A phenylalanine on one strand of the target, a CENP-V/GFA domain-containing protein from Pseudomonadota, lay among the nonpolar side chains of a 68-residue minibinder. All structures and binding effects described here were computed, and are at best plausible predictions rather than measurements.

Target sequence: MSEQSFASGGCLCGKVTYTLANEPARMAQCHCDHCRRSTGTGHMSLAFFKKEDVKIEGQTSSYTTTADDGAQLTRHFCPDCGSRLFGTNTSAPAIISIAVGCVDDSSWFKPQVIVYNKKKPVWDCMDESIKMFDEMPPPAPK

Starting binder: MEELIKELRERLKKYRAELLDDDFIEKLKKQMREKYGDEYSEEEIDEMLEYVIFQLLFQMFVGPKKKQ

Co-folded model of the target and the binder:
């Protein structure tokens, strides 16, 4: 009906939902230990949005970690069903990372890079045409 | 390339609020092309800028590695 949003998504039980007003600025996939452990999957698929484009309905629970410089990364999930939904960081309050697995129609998701490929489980098949890095881009010169 | 990467990291860390601002990123691309255009192609400069943006996004939204 209304064409006011680019995409929408939500948790398994439906208690937390969101709308995304515009397309994401950046899209990527990551196989690092934090991504695998926080989701229980072989990789995380992430789309980075301007916070102003994201409208969240419902209550989330969260897990917060603090970097050495005091910046806090908060991973948000549904307290009732556990779905991992989005992330925020105090050092970049204008940015929200969306866990793409909970998006209703994610056919727009075209990751630009895959990182920590050296941590990829052998069973986790990925699109090899996408630029892959063993760790983070860009690699340090050696 | 090491000098280009260092400058990109410094500039983008300073302007974290603008990491997703298309106008800011286009201006930064033009500045880097002017400064490093004798050493690298425009495509190499633009690509490295995008990679540094991703590095910063992952550092902020994947979390610092404790012992990976």
């Amino acid at each position: 009906m209304s064409e006011q949003s680019f995409a929408s998504g939500g948790c398994l039980c439906g208690k937390v939902t969101y709308t995304l007003a515009n397309e994401p600025a950046r899209m990527a996939q990551c196989h690092c230990d934090h991504c695998r452990r926080s989701t229980g999957t072989g990789h995380m698929s992430l789309a980075f949005f301007k916070k102003e484009d994201v409208k969240i309905e419902g209550q989330t629970s969260s897990y917060t970690t603090t970097a050495d410089d005091g910046a806090q990364l908060t991973r948000h999930f549904c307290p009732d069903c556990g779905s991992r939904l989005f992330g925020t960081n105090t050092s970049a309050p204008a940015i929200i990372s969306i866990a793409v697995g909970c998006v209703d129609d994610s056919s727009w998701f075209k990751p630009q890079v895959i990182v920590y490929n050296k941590k990829k489980p052998v069973w986790d098949c990925m699109d090899e045409s996408i630029k892959m890095f063993d760790e983070m881009p860009p690699p340090a010169p050696k | 390339m090491e000098e280009l990467i260092k400058e990109l990291r410094e500039r983008l860390k300073k302007y974290r609020a603008e990491l997703l601002d298309d106008d800011f990123i286009e201006k930064l691309k033009k500045q880097m092309r002017e400064k490093y255009g004798d050493e690298y192609s425009e495509e190499e400069i633009d690509e490295m800028l995008e990679y540094v943006i991703f590095q910063l996004l992952f550092q902020m939204f994947v979390g610092p590695k404790k012992k990976q």

That phenylalanine, target Phe48, met binder Leu20, Leu57 and Phe61. The binder's third helix supplied most of the interface, also reaching target Arg26 and the proline-rich tail. Each round was compared with the reference, the best design so far, and only improvements were carried forward. Every replacement was in the binder.

## Round 1: Position 50

With alanine in place of Glu50, the reference was predicted to remain the better binder. This third-helix glutamate had formed a salt bridge with target Arg26, whereas alanine made no lasting contact, suggesting that the charge pair was useful.

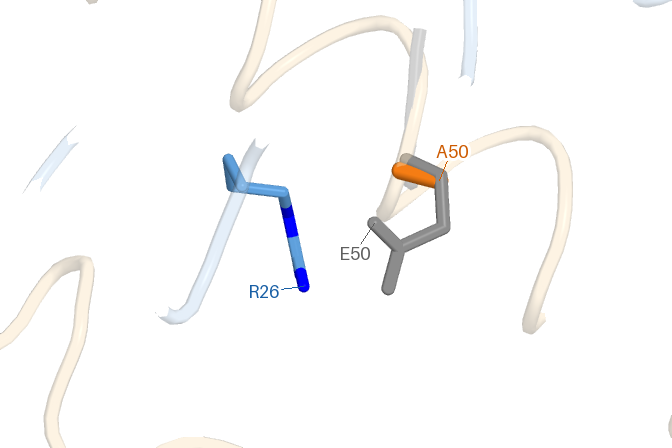
Alanine (orange) in place of binder Glu50 (gray), with target Arg26 in blue. Here and below, any dashes link polar atoms that lie close in one sampled model; the description keeps to bonds found in a majority of the models.

## Round 2: Position 60

There was reason to expect that leucine in place of Met60 made binding neither stronger nor weaker. Both rested against target Asn89 and Ala92, and the hydrogen bond to Asn89 came from the binder's backbone, so it survived the exchange.

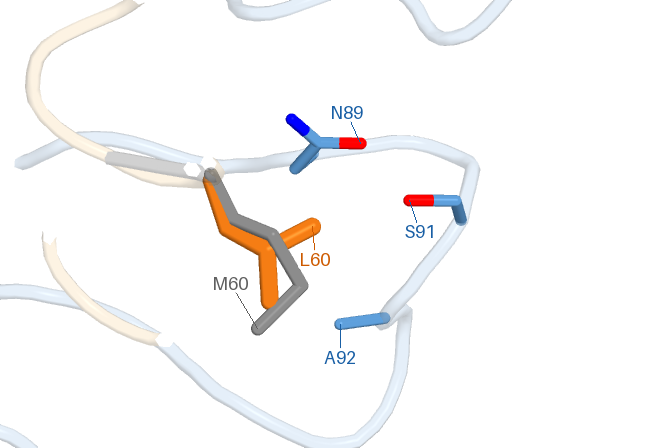
Leucine in place of Met60, with target Asn89, Ser91 and Ala92.

## Round 3: Position 61

For leucine in place of Phe61, the prediction was greatly weakened binding. The ring, late in the third helix, had occupied a pocket formed by target Phe48, Gly87, Thr88, Asn89, Ile95 and Ser97. Of these, leucine kept only Phe48, although it added contact with target Leu46 and a backbone hydrogen bond to Arg75. It probably left the pocket underfilled.

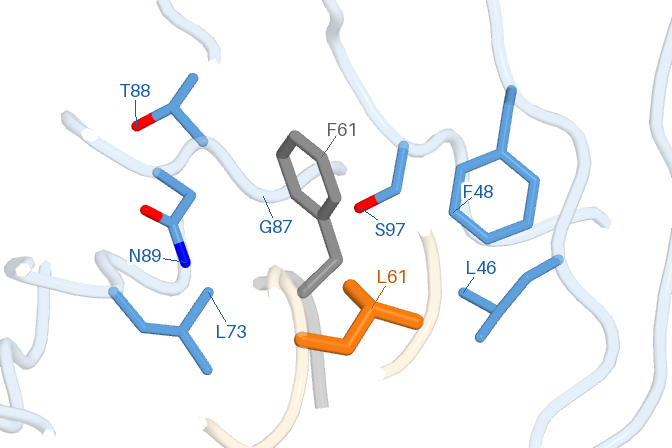
Leucine in place of Phe61, with target Leu46, Phe48, Asn89 and Ser97.

## Round 4: Positions 5, 53, 61 and 65

With valine in place of Ile5, leucine of Ile53, alanine of Phe61 and arginine of Lys65, the modelled binder fell far short of the reference. Ala61 reached only target Phe48, and Val5 lost the tail prolines. Leu53 stayed against target Arg26, while Arg65 gained a salt bridge to Asp68. The emptied pocket was a likely cause, though not an isolated one.

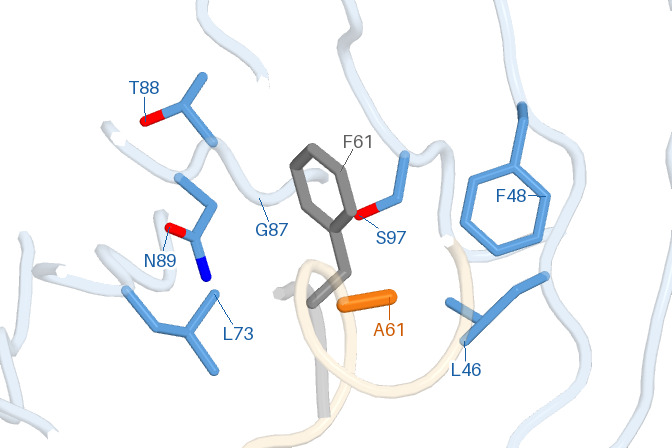
Alanine in place of Phe61, with target Phe48, Gly87, Asn89 and Ser97.

## Round 5: Position 17

In this binder, asparagine in place of Ala17 boosted predicted binding. The loop alanine had made no stable contact. Asparagine lay against target Ala92, Pro93 and Ala94 and hydrogen-bonded to the Ala94 backbone, its amide plausibly fastening the two loops together. This design became the reference.

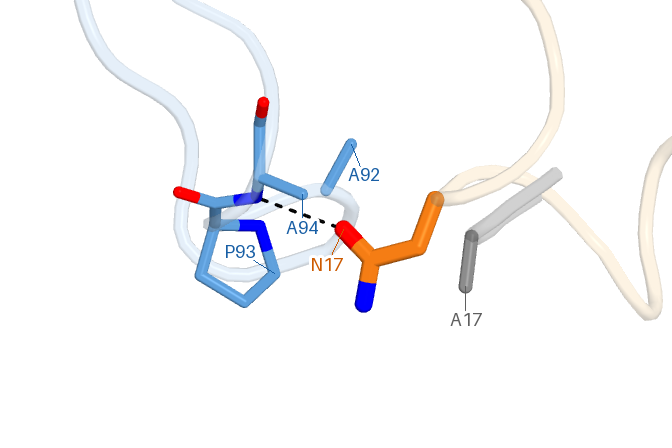
Asparagine in place of Ala17, with target Ala92, Pro93 and Ala94.

## Round 6: Position 58

With methionine in place of Phe58, computed binding went up. This third-helix position kept target Ala28, Val115 and Met136, and exchanged Cys30 and Val113 for Leu46 and Phe48. A flexible chain may have fitted this nonpolar surface better than a rigid ring. Met58 was carried forward.

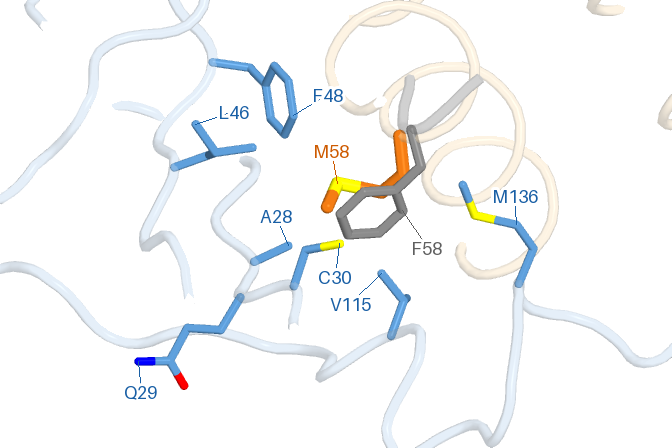
Methionine in place of Phe58, with target Ala28, Leu46, Phe48, Val115 and Met136.

## Round 7: Positions 9, 16, 17 and 57

Tyrosine in place of Arg9, aspartate of Arg16, valine of Asn17 and methionine of Leu57 left the reference the better predicted binder. Val17 met target Lys50 instead of the Ala94 loop, although Asp16 took over the hydrogen bond there. Met57 lost target Arg26, and Tyr9 found no partner. Binder Gln55 also lost its bond to the tail, so the cost may have been shared.

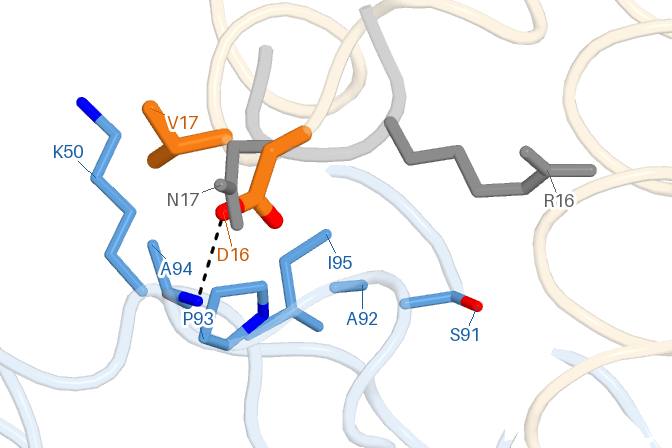
Valine in place of Asn17 and aspartate of Arg16, with target Lys50 and Ser91 to Ile95.

## Round 8: Positions 19, 53, 61 and 62

Threonine in place of Leu19, valine of Ile53, proline of Phe61 and glutamine of Val62 gave reason to expect much weaker binding. The binder shifted on the target. Pro61 lay outside the pocket, against target His34 and Thr65 to Ala67, and binder Asn17 lost its hold. Proline lacks an aromatic ring and disrupts helices, which may have contributed. New contacts, including a hydrogen bond from Gln62 to target Tyr116, did not compensate.

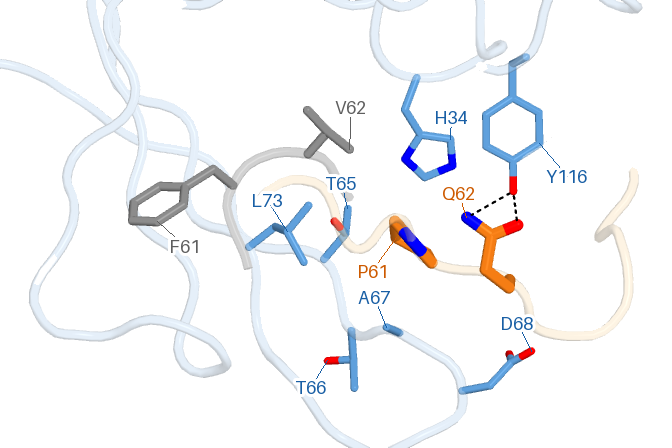
Proline in place of Phe61 and glutamine of Val62, with the old binder laid onto the new pose, near target His34, Ala67, Asp68 and Tyr116.

## Round 9: Positions 22, 25, 62 and 63

For glutamate in place of Asp22, valine of Ile25, alanine of Val62 and asparagine of Gly63, the prediction was improved binding. On the second helix, the longer Glu22 reached target Arg26 in a salt bridge, while Val25 remained peripheral. Ala62 gave up target Cys32 and Cys35 but made a backbone hydrogen bond to Arg75. Asn63 met target Cys32 and hydrogen-bonded to Tyr116. All four were kept, though none could be credited alone.

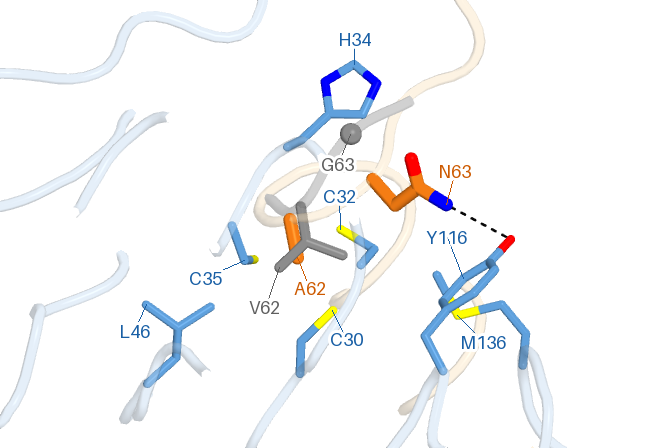
Alanine in place of Val62 and asparagine of Gly63, with target Cys30, Cys32, Cys35 and Tyr116.

## Round 10: Positions 5, 16, 17 and 65

With phenylalanine in place of both Ile5 and Arg16, valine of Asn17 and arginine of Lys65, the modelled binder greatly underperformed the reference. Both phenylalanines retained the earlier contacts. Val17, lacking an amide, only grazed target Ala94, and Arg65 lost the backbone hydrogen bond to Asp68. The loosened loop at position 17 was a plausible contributor.

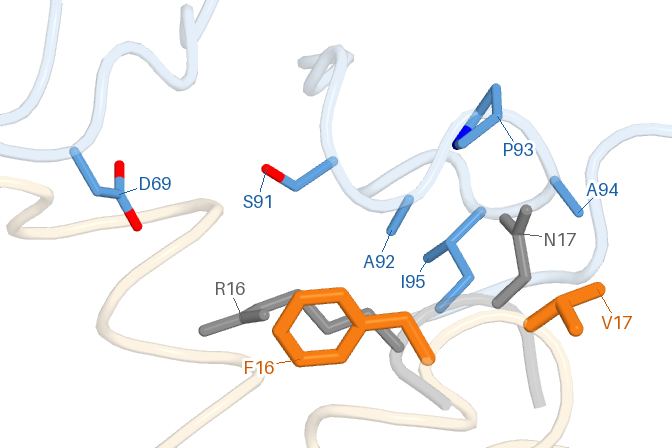
Valine in place of Asn17 and phenylalanine of Arg16, with target Ser91 to Ile95.

## Round 11: Positions 17, 19, 20 and 54

Serine in place of Asn17, lysine of Leu19, valine of Leu20 and tyrosine of Phe54 sharply reduced predicted binding. Ser17 lost the bond to target Ala94, and Val20 withdrew from the patch around target Phe48. Shortening these loop side chains probably outweighed a salt bridge from Lys19 to target Glu52 and a hydrogen bond from Tyr54 to the target's Met27 backbone.

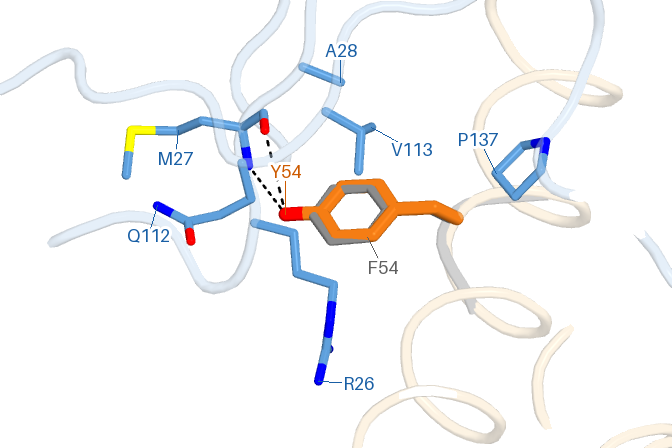
Tyrosine in place of Phe54, with target Arg26, Met27, Ala28, Gln112 and Val113.

## Round 12: Position 55

With histidine in place of Gln55, computed binding stayed about level. From the third helix, histidine preserved the hydrogen bond to the backbone of target Pro137 and added contact with Met136, apparently doing much the same job.

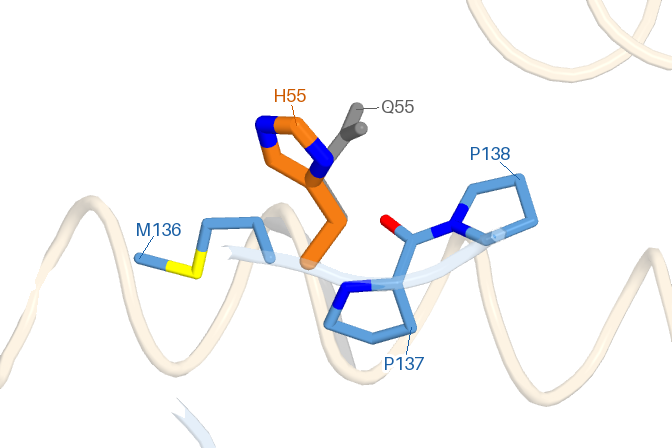
Histidine in place of Gln55, with target Met136, Pro137 and Pro138.

## Round 13: Position 55

Leucine in place of Gln55 was predicted to match the reference. It lay against target Met136 and Pro137 without the hydrogen bond. Either that bond contributed little or the nonpolar contact made up for it.

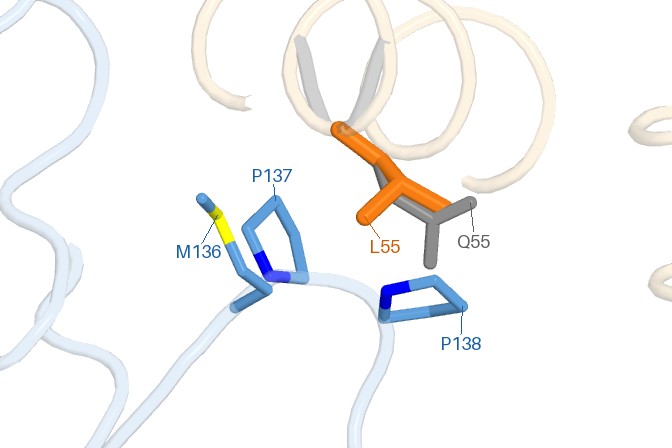
Leucine in place of Gln55, with target Met136, Pro137 and Pro138.

## Round 14: Position 22

There was reason to expect that tyrosine in place of Glu22 left binding much as it was. The salt bridge to target Arg26 vanished and tyrosine made no steady contact. The bridge thus seemed dispensable, perhaps because binder Glu50 already paired with that arginine.

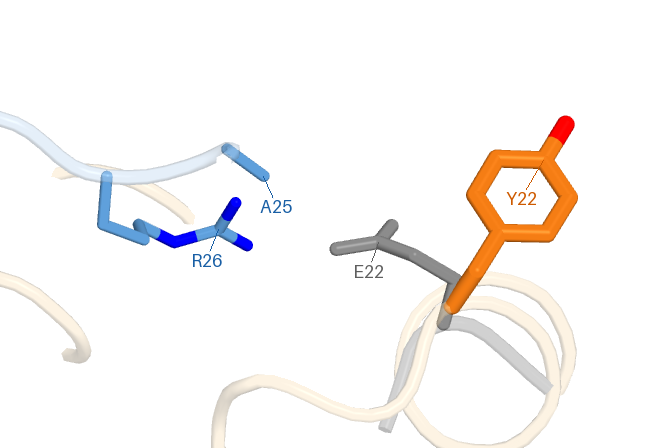
Tyrosine in place of Glu22, with target Ala25 and Arg26.

## Round 15: Positions 16, 17, 22 and 54

For tyrosine in place of each of Arg16, Asn17, Glu22 and Phe54, the prediction was far weaker binding. Tyr16 kept target Ser91, and Tyr22 had been tolerated alone. Tyr17 touched target Ala94 without the hydrogen bond, while Tyr54 gained hydrogen bonds to target Met27 and Gln112. Suspicion fell mainly on positions 17 and 54, whose effects could not be separated.

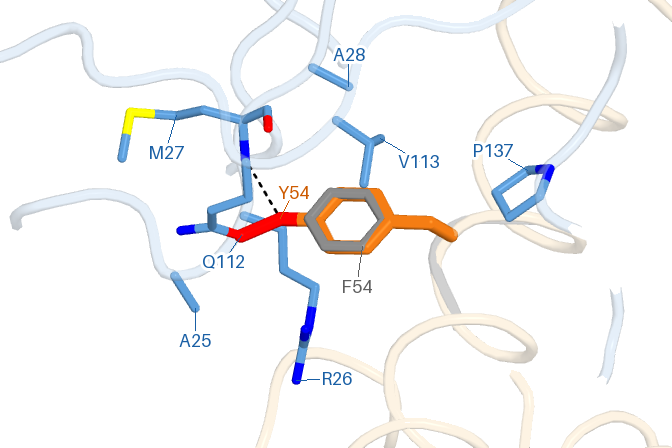
Tyrosine in place of Phe54, with target Arg26, Met27, Gln112 and Val113.

## Round 16: Position 65

With tyrosine in place of Lys65, the modelled binder appeared to equal the reference. This loop position lost its backbone-to-backbone hydrogen bond with target Asp68 and merely brushed that residue, suggesting that the bond mattered little.

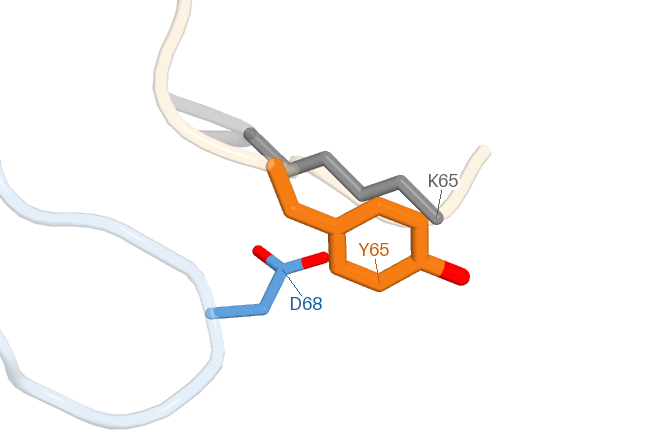
Tyrosine in place of Lys65, with target Asp68.

## Round 17: Position 65

Histidine in place of Lys65 did not appreciably alter predicted binding. It too lost the backbone bond, only skimming target Ala67 and Asp68, consistent with a permissive edge of the interface.

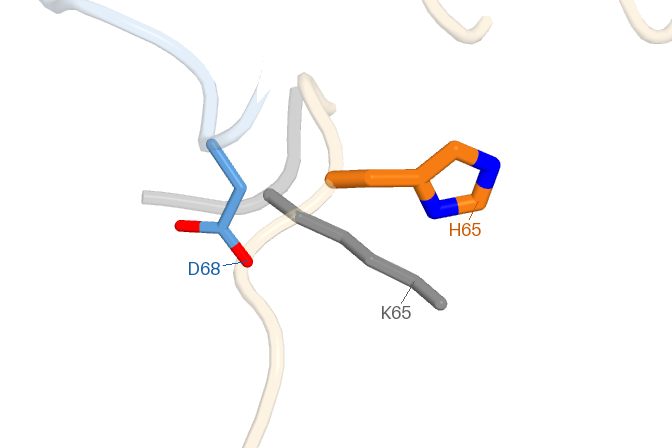
Histidine in place of Lys65, with target Asp68.

## Round 18: Positions 2, 54, 61 and 63

With isoleucine in place of Glu2, serine of Phe54, tyrosine of Phe61 and isoleucine of Asn63, computed binding went down steeply. Ser54 gave up nearly all the ring's contact with target Arg26 to Ala28, Gln112 and Val113. Ile63 lost target Tyr116, and Ile2 lost Pro141. Tyr61 stayed in the pocket and hydrogen-bonded to the backbone of target Ile95, so the damage may have arisen elsewhere.

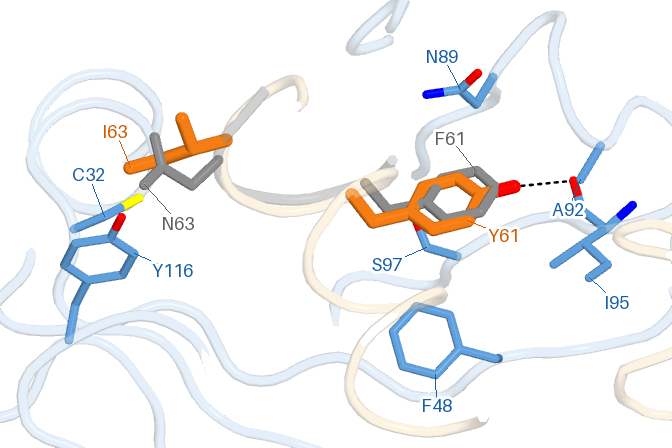
Tyrosine in place of Phe61 and isoleucine of Asn63, with target Cys32, Phe48, Ile95 and Tyr116.

## The resulting design

The best design came from round 9 and was predicted to bind far better than the start. It carried Asn17, Glu22, Val25, Met58, Ala62 and Asn63.

Final binder: MEELIKELRERLKKYRNELLDEDFVEKLKKQMREKYGDEYSEEEIDEMLEYVIFQLLMQMFANPKKKQ

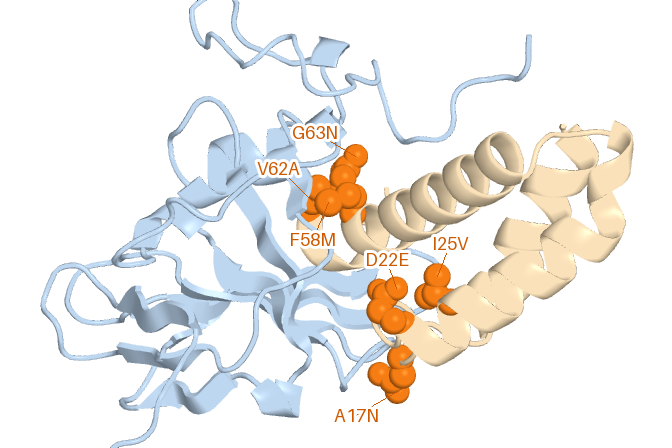
The final complex, with the target pale blue, the binder pale orange and side chains that differ from the start as orange spheres.

## What the target favored

The predictions favored a largely nonpolar face on the binder's third helix, with phenylalanine at 61 filling the pocket beside target Phe48, flexible methionine at 58, and a flanking glutamate at 50 paired with target Arg26. They also favored asparagine at 17, bonded to the backbone of target Ala94. Binder Leu20, Phe54 and the Ala62–Asn63 pair were supported only by combined replacements, while positions 22, 55, 60 and 65 tolerated the single replacements tried. The predictions argued against a smaller side chain or proline at 61, against removing the acid at 50 and, less certainly, against shrinking positions 20 and 54 or giving up the amide at 17.